# Shaping a minibinder against sigma-70 region 4

The target is region 4 of sigma-70, a bacterial transcription initiation factor, from Lachnospiraceae.

Target sequence: MEKDLLEQVYMEYMKPVYLYLFSLCHSHETAEDLTQETFLRALCSLEQTERILPWLLRVAKNLYIDVWRRERASRMQQERELTDEEEEILEQLIKKEQNRRLYGTILCLSDREREAVVLYYFAGFSQEEIGRQMEIGHGNVRVILHRAKRKLKEMLKESDGKRHGGSDTKRRV

Starting design, a 66-residue minibinder: MEYIKILVRVAAKSDDEFFQKMMIRQMIKYARKNGIPLDEIEKLLKPYDDELAEKFKEVRKALEKQ

Predicted starting complex, target first:
């Protein structure tokens, strides 16, 4: 059975590339289009000696920046609620409900905090890799991640801690 | 057409319906952007799996309704 390197690259990396782009642009249509363009460029330019995911996310971010520049006069949203379609897509991409809830909370963070946290939790980057991707110093990455983790803990705790005095009989599936 | 053939192979080797449909959406978007007739893509899919060709028709119809 012959294995196609392209099949491996798509199957292993399409999900983290999409999730990274969606966290940047907050649009399924844009994230899907940029995901495709990222992989088209990989087919032409990716060398086998490269770390594949860091290379893909560098390309993805550069494509996002080009789109952002073209659309910045007409775009303003940083925080918004997921559409039903977007929620369904995330259910298919992120199988564990706990991780989906985390990703949704991450989308509410500021731009730098959101990018750093998505790279850390969903792309599996080290702090050094995050610093290279975001073009910030290692000390700044550590500070950003610490602040973001604290905000996430508070946001998740508030949604869990409601209605203690009423009842404890809620069932979770 | 080279890119589309690659996506056809990726979709045909996957058993994940969601992943297959995402690949099909990418085929259609690329084909429309590059002037490739969608019927030619369906011809490429049929030798691999009749079910995959049916999914292609399903996704094509859904995108036309949006």
């Amino acid at each position: 059975m012959e294995k196609d390197l392209l099949e491996q690259v798509y199957m292993e990396y399409m999900k983290p590339v999409y999730l990274y782009l969606f966290s940047l642009c907050h649009s399924h249509e844009t994230a899907e289009d940029l995901t495709q363009e990222t992989f088209l460029r990989a087919l032409c330019s990716l060398e086998q000696t490269e770390r594949i995911l860091p290379w893909l996310l560098r390309v993805a971010k550069n494509l996002y920046i080009d789109v952002w520049r073209r659309e910045r006069a007409s775009r303003m949203q940083q925080e918004r609620e997921l559409t039903d379609e977007e929620e369904e897509i995330l259910e298919q991409l992120i199988k564990k409900e706990q991780n989906r809830r985390l990703y949704g909370t991450i989308l509410c963070l500021s731009d730098r905090e959101r990018e750093a946290v998505v790279l850390y939790y969903f792309a599996g980057f080290s702090q050094e890799e995050i610093g290279r991707q975001m073009e910030i110093g290692h000390g700044n990455v550590r500070v950003i991640l610490h602040r973001a983790k604290r905000k996430l803990k508070e946001m998740l705790k508030e949604s869990d801690g409601k209605r203690h005095g009423g009842s404890d009989t809620k069932r979770r599936v | 057409m080279e890119y589309i053939k690659i996506l056809v192979r990726v979709a045909a080797k996957s058993d994940d319906e969601f992943f297959q449909k995402m690949m099909i959406r990418q085929m259609i978007k690329y084909a429309r952007k590059n002037g490739i007739p969608l019927d030619e893509i369906e011809k490429l899919l049929k030798p691999y799996d009749d079910e995959l060709a049916e999914k292609f028709k399903e996704v094509r119809k859904a995108l036309e309704k949006q």

The binder meets a largely helical surface with its first two helices. From helix 1, Tyr3 hydrogen-bonds to target Tyr10 and Gln36. From helix 2, Phe19, Met22 and Met23 gather around target Met14, while Phe18 reaches target Ile89, Gln92 and Leu93. Salt bridges join the binder's Arg9, Lys13, Arg25 and Lys29 to acidic target residues.

Every structure here is predicted, and every binding outcome is inferred from those predictions without any measurement. Each design is compared with the parent sequence, meaning the best so far. Residues belong to the binder unless identified as the target's.

## Design 1

Is the Tyr48Arg variant worth synthesizing if we want tighter binding? Likely so, since it is predicted to bind better. Position 48 lies in helix 3, and neither side chain makes lasting contact with the target, so the contacts do not explain the gain. This becomes the parent sequence.

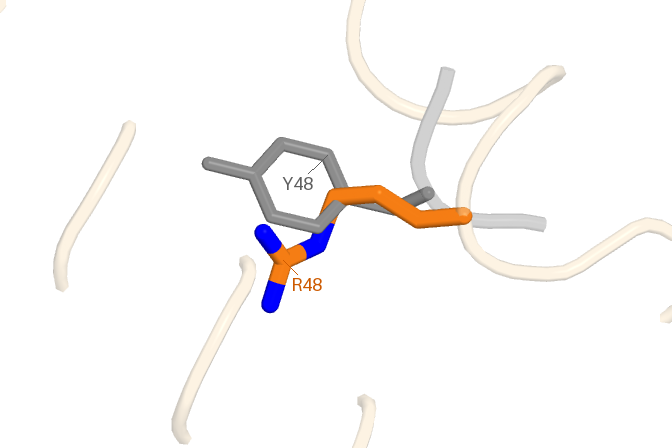
Tyr48Arg, with the old side chain in gray and the new in orange; target residues are blue in the close-ups, but none is near enough to draw here. Dashes in these pictures mark polar contacts in a single prediction; the description keeps to bonds found in a majority of the models.

## Design 2

Do Glu2Met, Tyr3His, Ile6Val and Gln26Ala cost us anything in binding? Yes, predicted binding falls, and the parent sequence stays. Met2 gives up a salt bridge to target Lys3, and Val6 trades target Lys3 and Glu7 for Tyr10 while keeping Leu6. His3 and Ala26 still pack against the target, but their predecessors' hydrogen bonds to target Tyr10 and Gln36 disappear. Losing that polar network is a plausible cause, though no change is tested alone.

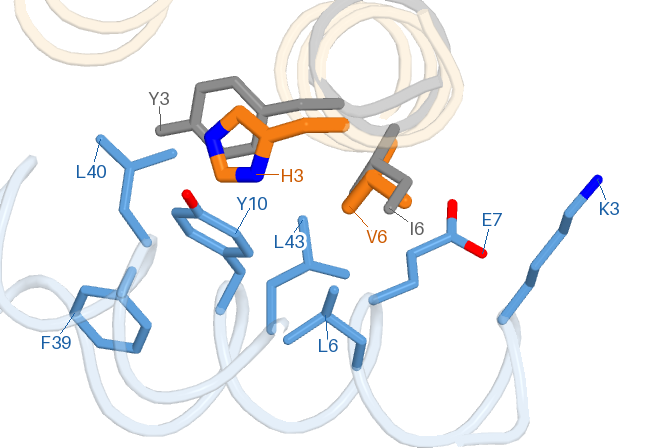
Tyr3His and Ile6Val near target Lys3, Leu6, Glu7, Tyr10, Leu40 and Leu43.

## Design 3

Could Val10Asn and Arg25Lys cost the binder some of its grip? Yes, the predicted grip is far looser, and the pair is dropped. The model finds no convincing placement for the binder. In the parent sequence, Val10 nestles against target Glu7, Tyr10 and Met11, and Arg25 pairs with target Glu32. Lysine keeps the charge, so polar asparagine in a packed site is the likelier suspect, but either could be responsible.

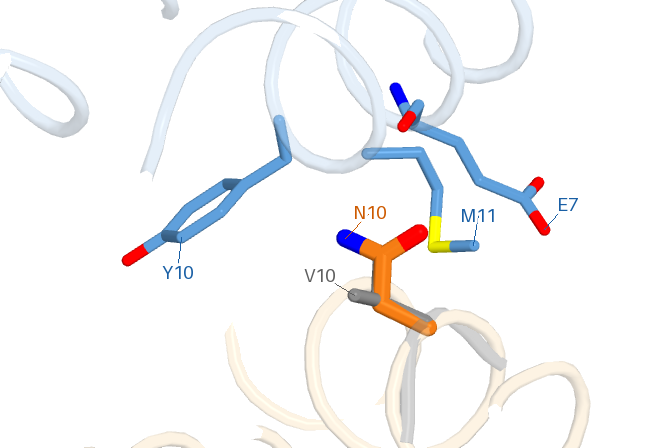
Val10Asn, laid onto the parent sequence's pose, beside target Glu7, Tyr10 and Met11.

## Design 4

Is a variant with Phe18Leu and Met22Phe worth making? No, it is predicted to bind worse. In helix 2, Leu18 keeps target Gln92 but loses Ile89 and Leu93, while Phe22 exchanges target Tyr18 for Thr35. Tyr3 also loses its hydrogen bond to target Gln36, suggesting that moving the bulky ring along the helix disturbs the wider fit.

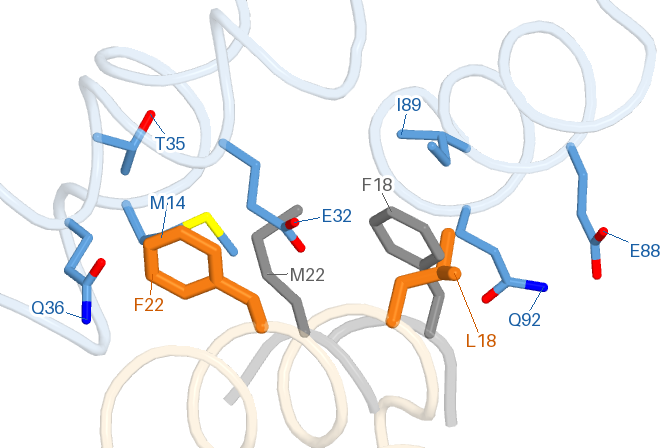
Met22Phe and Phe18Leu among target Met14, Glu32, Thr35, Ile89 and Gln92.

## Design 5

Do we give up any binding with Glu2Ala, Lys13Asn, Phe19Tyr and Tyr30Asn? Yes, the predicted loss is large, and we keep the parent sequence. There, Glu2 and Lys13 form salt bridges with target Lys3 and Glu7, Phe19 rests on target Met14, and Tyr30 covers target Leu40. The variant has no reliable bound position, so we cannot divide the blame between lost charges and altered packing.

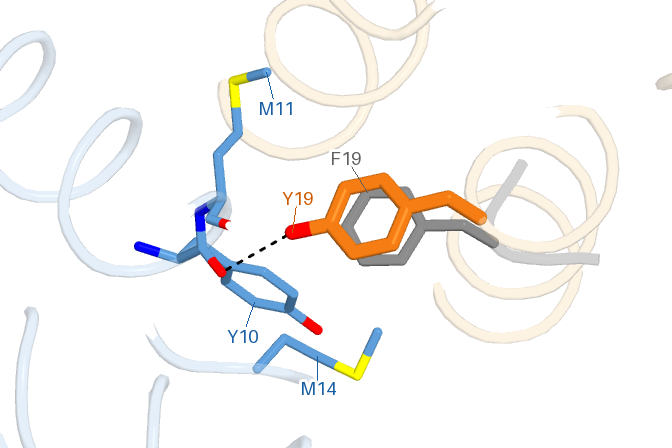
Phe19Tyr beside target Tyr10, Met11 and Met14.

## Design 6

Could Leu7Phe and Ser14Asn weaken the binder's hold? Yes, its predicted hold is much weaker, and both are discarded. Leu7 normally lies against target Tyr10, whereas Ser14, in the loop after helix 1, has no stable contact. A larger ring may crowd that tyrosine, but the variant's placement is too uncertain to tell.

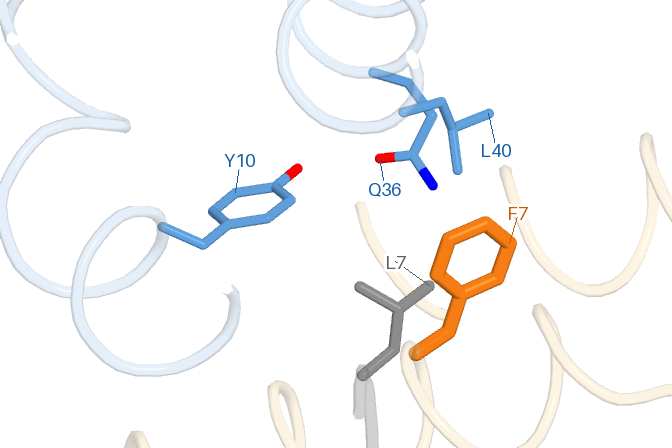
Leu7Phe near target Tyr10, Gln36 and Leu40.

## Design 7

Would Ile6Val with Met23Leu be worth synthesizing? Likely yes, as predicted binding is far better. Val6 keeps isoleucine's contacts with target Lys3, Leu6 and Glu7. Leu23 touches target Met14 as well as Tyr10, where Met23 in the parent sequence reaches only Tyr10. Nearby, Phe18 gains target Tyr18, and Phe19 gains target Lys15 and Leu93. Helix 2 seems to settle more snugly, although neither change can claim the credit alone. Both enter the parent sequence.

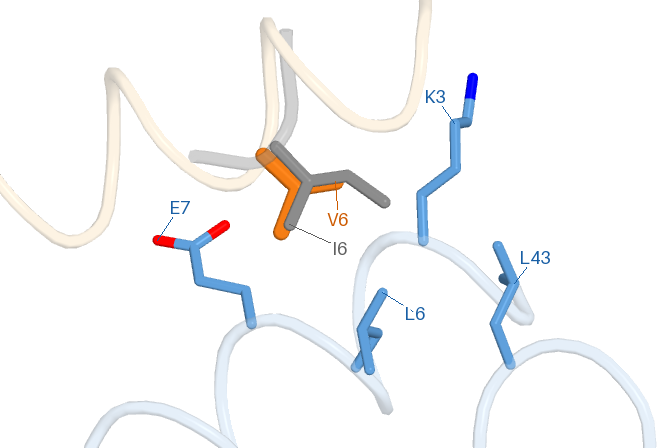
Ile6Val beside target Lys3, Leu6, Glu7 and Leu43.

## Design 8

Does Lys65Ala cost us anything? No, predicted binding holds about level. This helix 4 position has no persistent target contact with either side chain, which fits the result. With nothing gained, Lys65 stays.

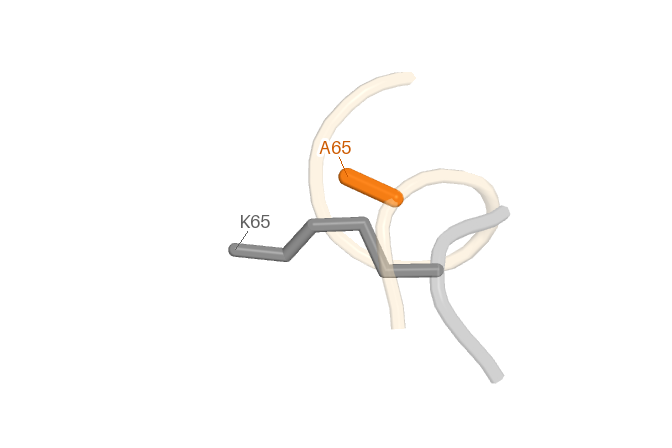
Lys65Ala, with the old binder laid onto the new pose and no target residue near enough to draw.

## Design 9

Could Lys13Gly, Phe18Ala, Leu23Ile and Gln26Asn loosen the grip? Yes, the predicted grip loosens greatly, so none is kept. Ile23 and Asn26 preserve their predecessors' contacts. Gly13, however, loses the salt bridge to target Glu7, and Ala18 retains only target Gln92 from phenylalanine's broad patch. Those truncations probably matter most, and new salt bridges from Asp16 and Lys29 do not make up the difference.

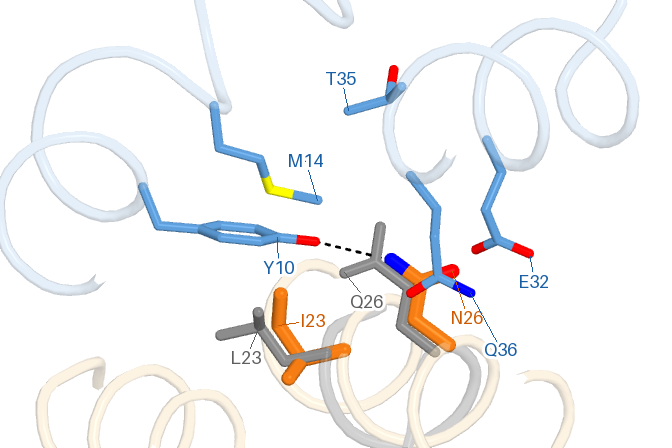
Gln26Asn and Leu23Ile near target Tyr10, Met14, Glu32 and Gln36.

## Design 10

Is Phe19Tyr by itself worth making for tighter binding? No, it is predicted to bind far worse and is set aside. Tyr19 keeps target Met14 but loses Lys15 and Leu93, and neighboring Phe18 lets go of target Tyr18 and His28. The only addition is a hydroxyl, so this largely nonpolar site appears to lack room or a bonding partner for it. That may also have contributed in design 5.

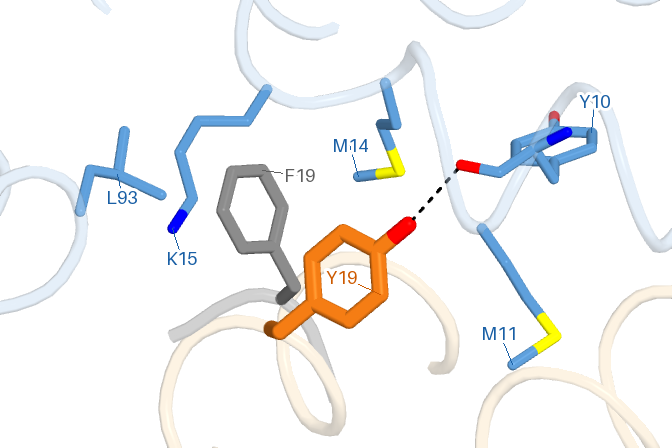
Phe19Tyr among target Met11, Met14, Lys15 and Leu93.

## Design 11

Is there a binding cost to Leu7Phe with Phe18Glu? Yes, a large one is predicted, and the parent sequence stands. No trustworthy complex emerges. Glutamate puts a charge where Phe18 lies against target Tyr18, His28, Ile89, Gln92 and Leu93, which is probably unfavorable. Leu7Phe, next to target Tyr10, also appears in design 6 with a similar result, making it suspect too.

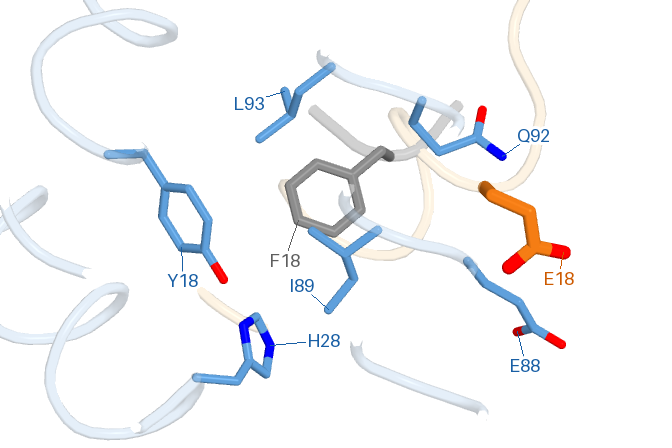
Phe18Glu among target Tyr18, His28, Ile89, Gln92 and Leu93.

## Design 12

Could Leu23Phe and Gln26Ile cost some grip? Yes, the modelled grip is far weaker, and we drop them. Phe23 still meets target Tyr10 and Met14, but Ile26 loses glutamine's hydrogen bonds to target Tyr10 and Gln36. Tyr3 loses its bonds to those residues too. Met22 and Arg25 pick up some packing, yet this seems a poor substitute for the polar network.

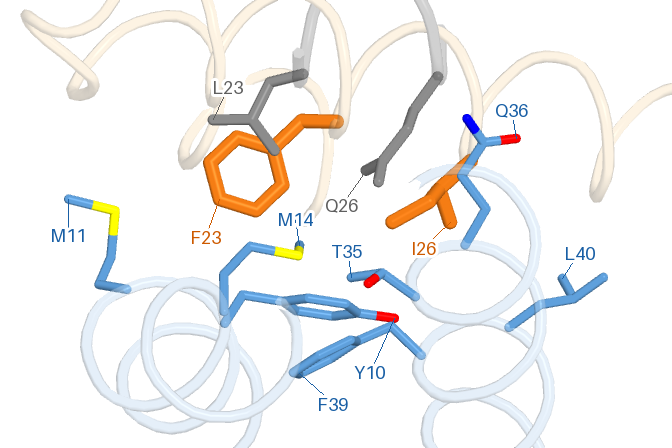
Gln26Ile and Leu23Phe near target Tyr10, Met14, Gln36 and Leu40.

## Design 13

Should we synthesize the variant with Glu2Gln, Phe18Leu, Met22Asn and Leu23His? No, its predicted binding is far worse. Gln2 swaps the salt bridge to target Lys3 for contact with Leu43, and Leu18 touches only target Glu88. Asn22 and His23 hydrogen-bond to target Gln92 and Tyr10, respectively, but both abandon target Met14, while Tyr3 loses its hydrogen bonds. The new polar contacts apparently cannot repay the disruption.

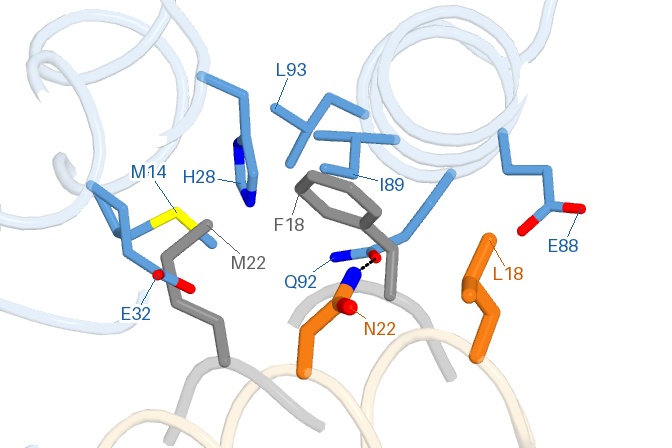
Phe18Leu and Met22Asn near target Met14, Glu88, Ile89 and Gln92.

## Design 14

Do Leu7Ile and Met22Leu cost us binding? Yes, the computed loss is large, so neither is retained. Ile7 still touches target Tyr10, but Leu22 no longer reaches target Tyr18. Phe18 also loses target Tyr18 and His28, and Tyr3 its bond to target Gln36. Both changes conserve hydrophobicity, so shape probably matters; methionine's flexible reach may be hard to replace at position 22.

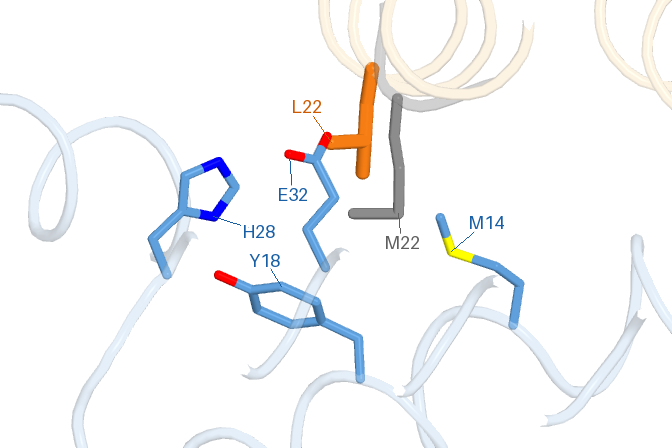
Met22Leu beside target Met14, Tyr18, His28 and Glu32.

## Design 15

Could Lys29His loosen the binder's hold? Yes, the predicted hold weakens, and lysine stays. In helix 2, Lys29 forms a salt bridge with target Asp33, whereas His29 only grazes target Gln36. Histidine is shorter and mostly uncharged at neutral pH, which likely explains the loss.

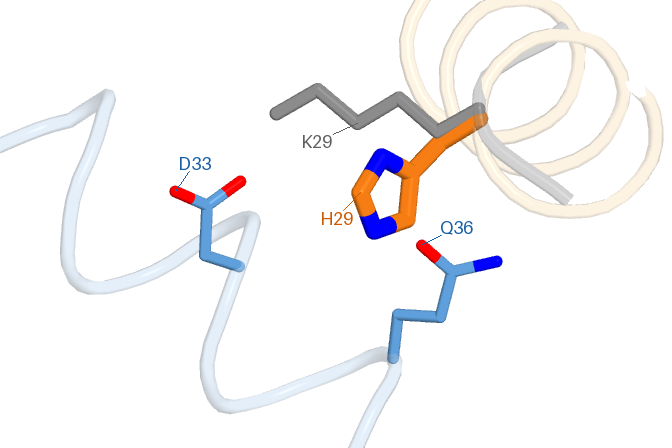
Lys29His near target Asp33 and Gln36.

## Design 16

Is the Tyr3Phe variant worth making? No, it is expected to bind far worse. The ring still packs against target Tyr10 and Leu40, but without the hydroxyl it cannot hydrogen-bond to target Tyr10 and Gln36. Phe18 and Phe19 shed contacts as well. This isolated change suggests that the hydroxyl helps position the whole binder.

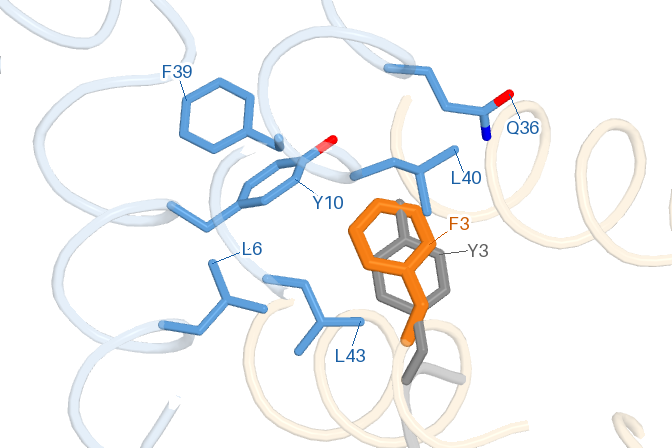
Tyr3Phe among target Tyr10, Gln36, Phe39 and Leu40.

## Design 17

Do Glu2Phe, Lys5Glu, Ser14Ile and Ile36Val cost anything in binding? No, the design gains predicted binding, and all are carried forward. Phe2 gives up the salt bridge to target Lys3 but packs against target Glu2, Lys3 and Leu43. Glu5, at a previously unengaged position, takes over that salt bridge. In the loops, Ile14 gains contact with target Met11, while position 36 remains out of contact. Arg9 and Asp16 also add salt bridges to target Asp4 and Lys15. Extending the packing while preserving the charge pair plausibly helps, though individual contributions are unresolved.

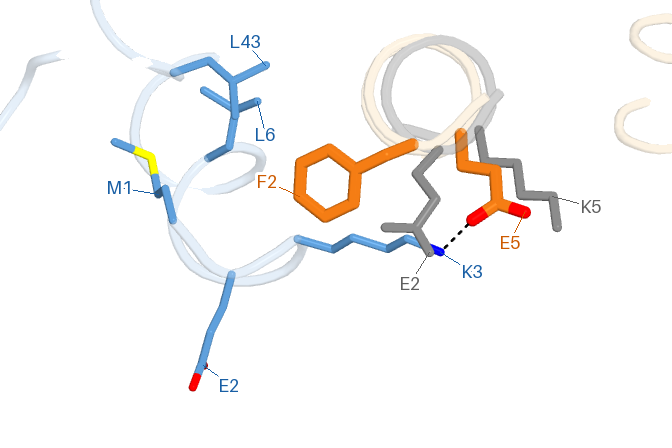
Glu2Phe and Lys5Glu beside target Glu2, Lys3, Leu6 and Leu43.

## What this target wants

Design 17 is the best overall, with a confidently modelled interface and far better predicted binding than the start. It carries Glu2Phe, Lys5Glu, Ile6Val, Ser14Ile, Met23Leu, Ile36Val and Tyr48Arg.

Final sequence: MFYIEVLVRVAAKIDDEFFQKMLIRQMIKYARKNGVPLDEIEKLLKPRDDELAEKFKEVRKALEKQ

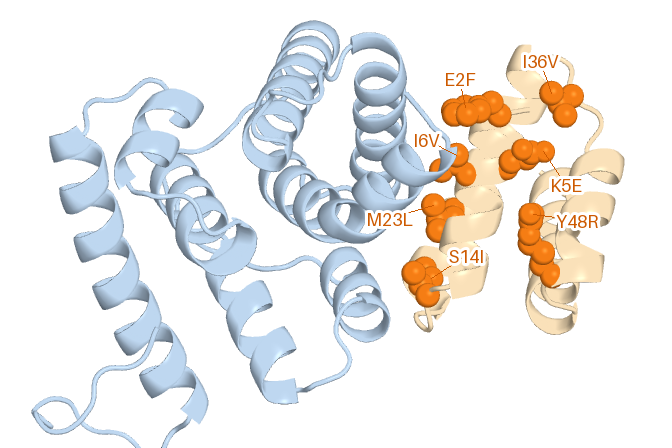
The final complex, with the target in pale blue, the binder in pale orange and side chains that differ from the start as orange spheres.

The predictions favor a polar anchor, Tyr3 supported by Gln26, hydrogen-bonded to target Tyr10 and Gln36. Beside it they favor closely fitted nonpolar side chains: Val6, Leu7 and Val10 on helix 1, and Phe18, Phe19, Met22 and Leu23 across the patch formed by target Met14, Tyr18 and Leu93. Phe2 and Ile14 extend that packing. Around the edge, they favor complementary charges, with Glu5 facing target Lys3, Arg9 and Lys13 facing target Asp4 and Glu7, and Arg25 and Lys29 facing target Glu32 and Asp33.

The clearest things to avoid, each tested alone, are removing the hydroxyl at position 3, adding one at 19, and replacing Lys29 with histidine. Combined changes also argue, less directly, against shrinking or charging Phe18, enlarging Leu7, replacing Met22, putting polar residues at 10 or 23, and making position 26 nonpolar.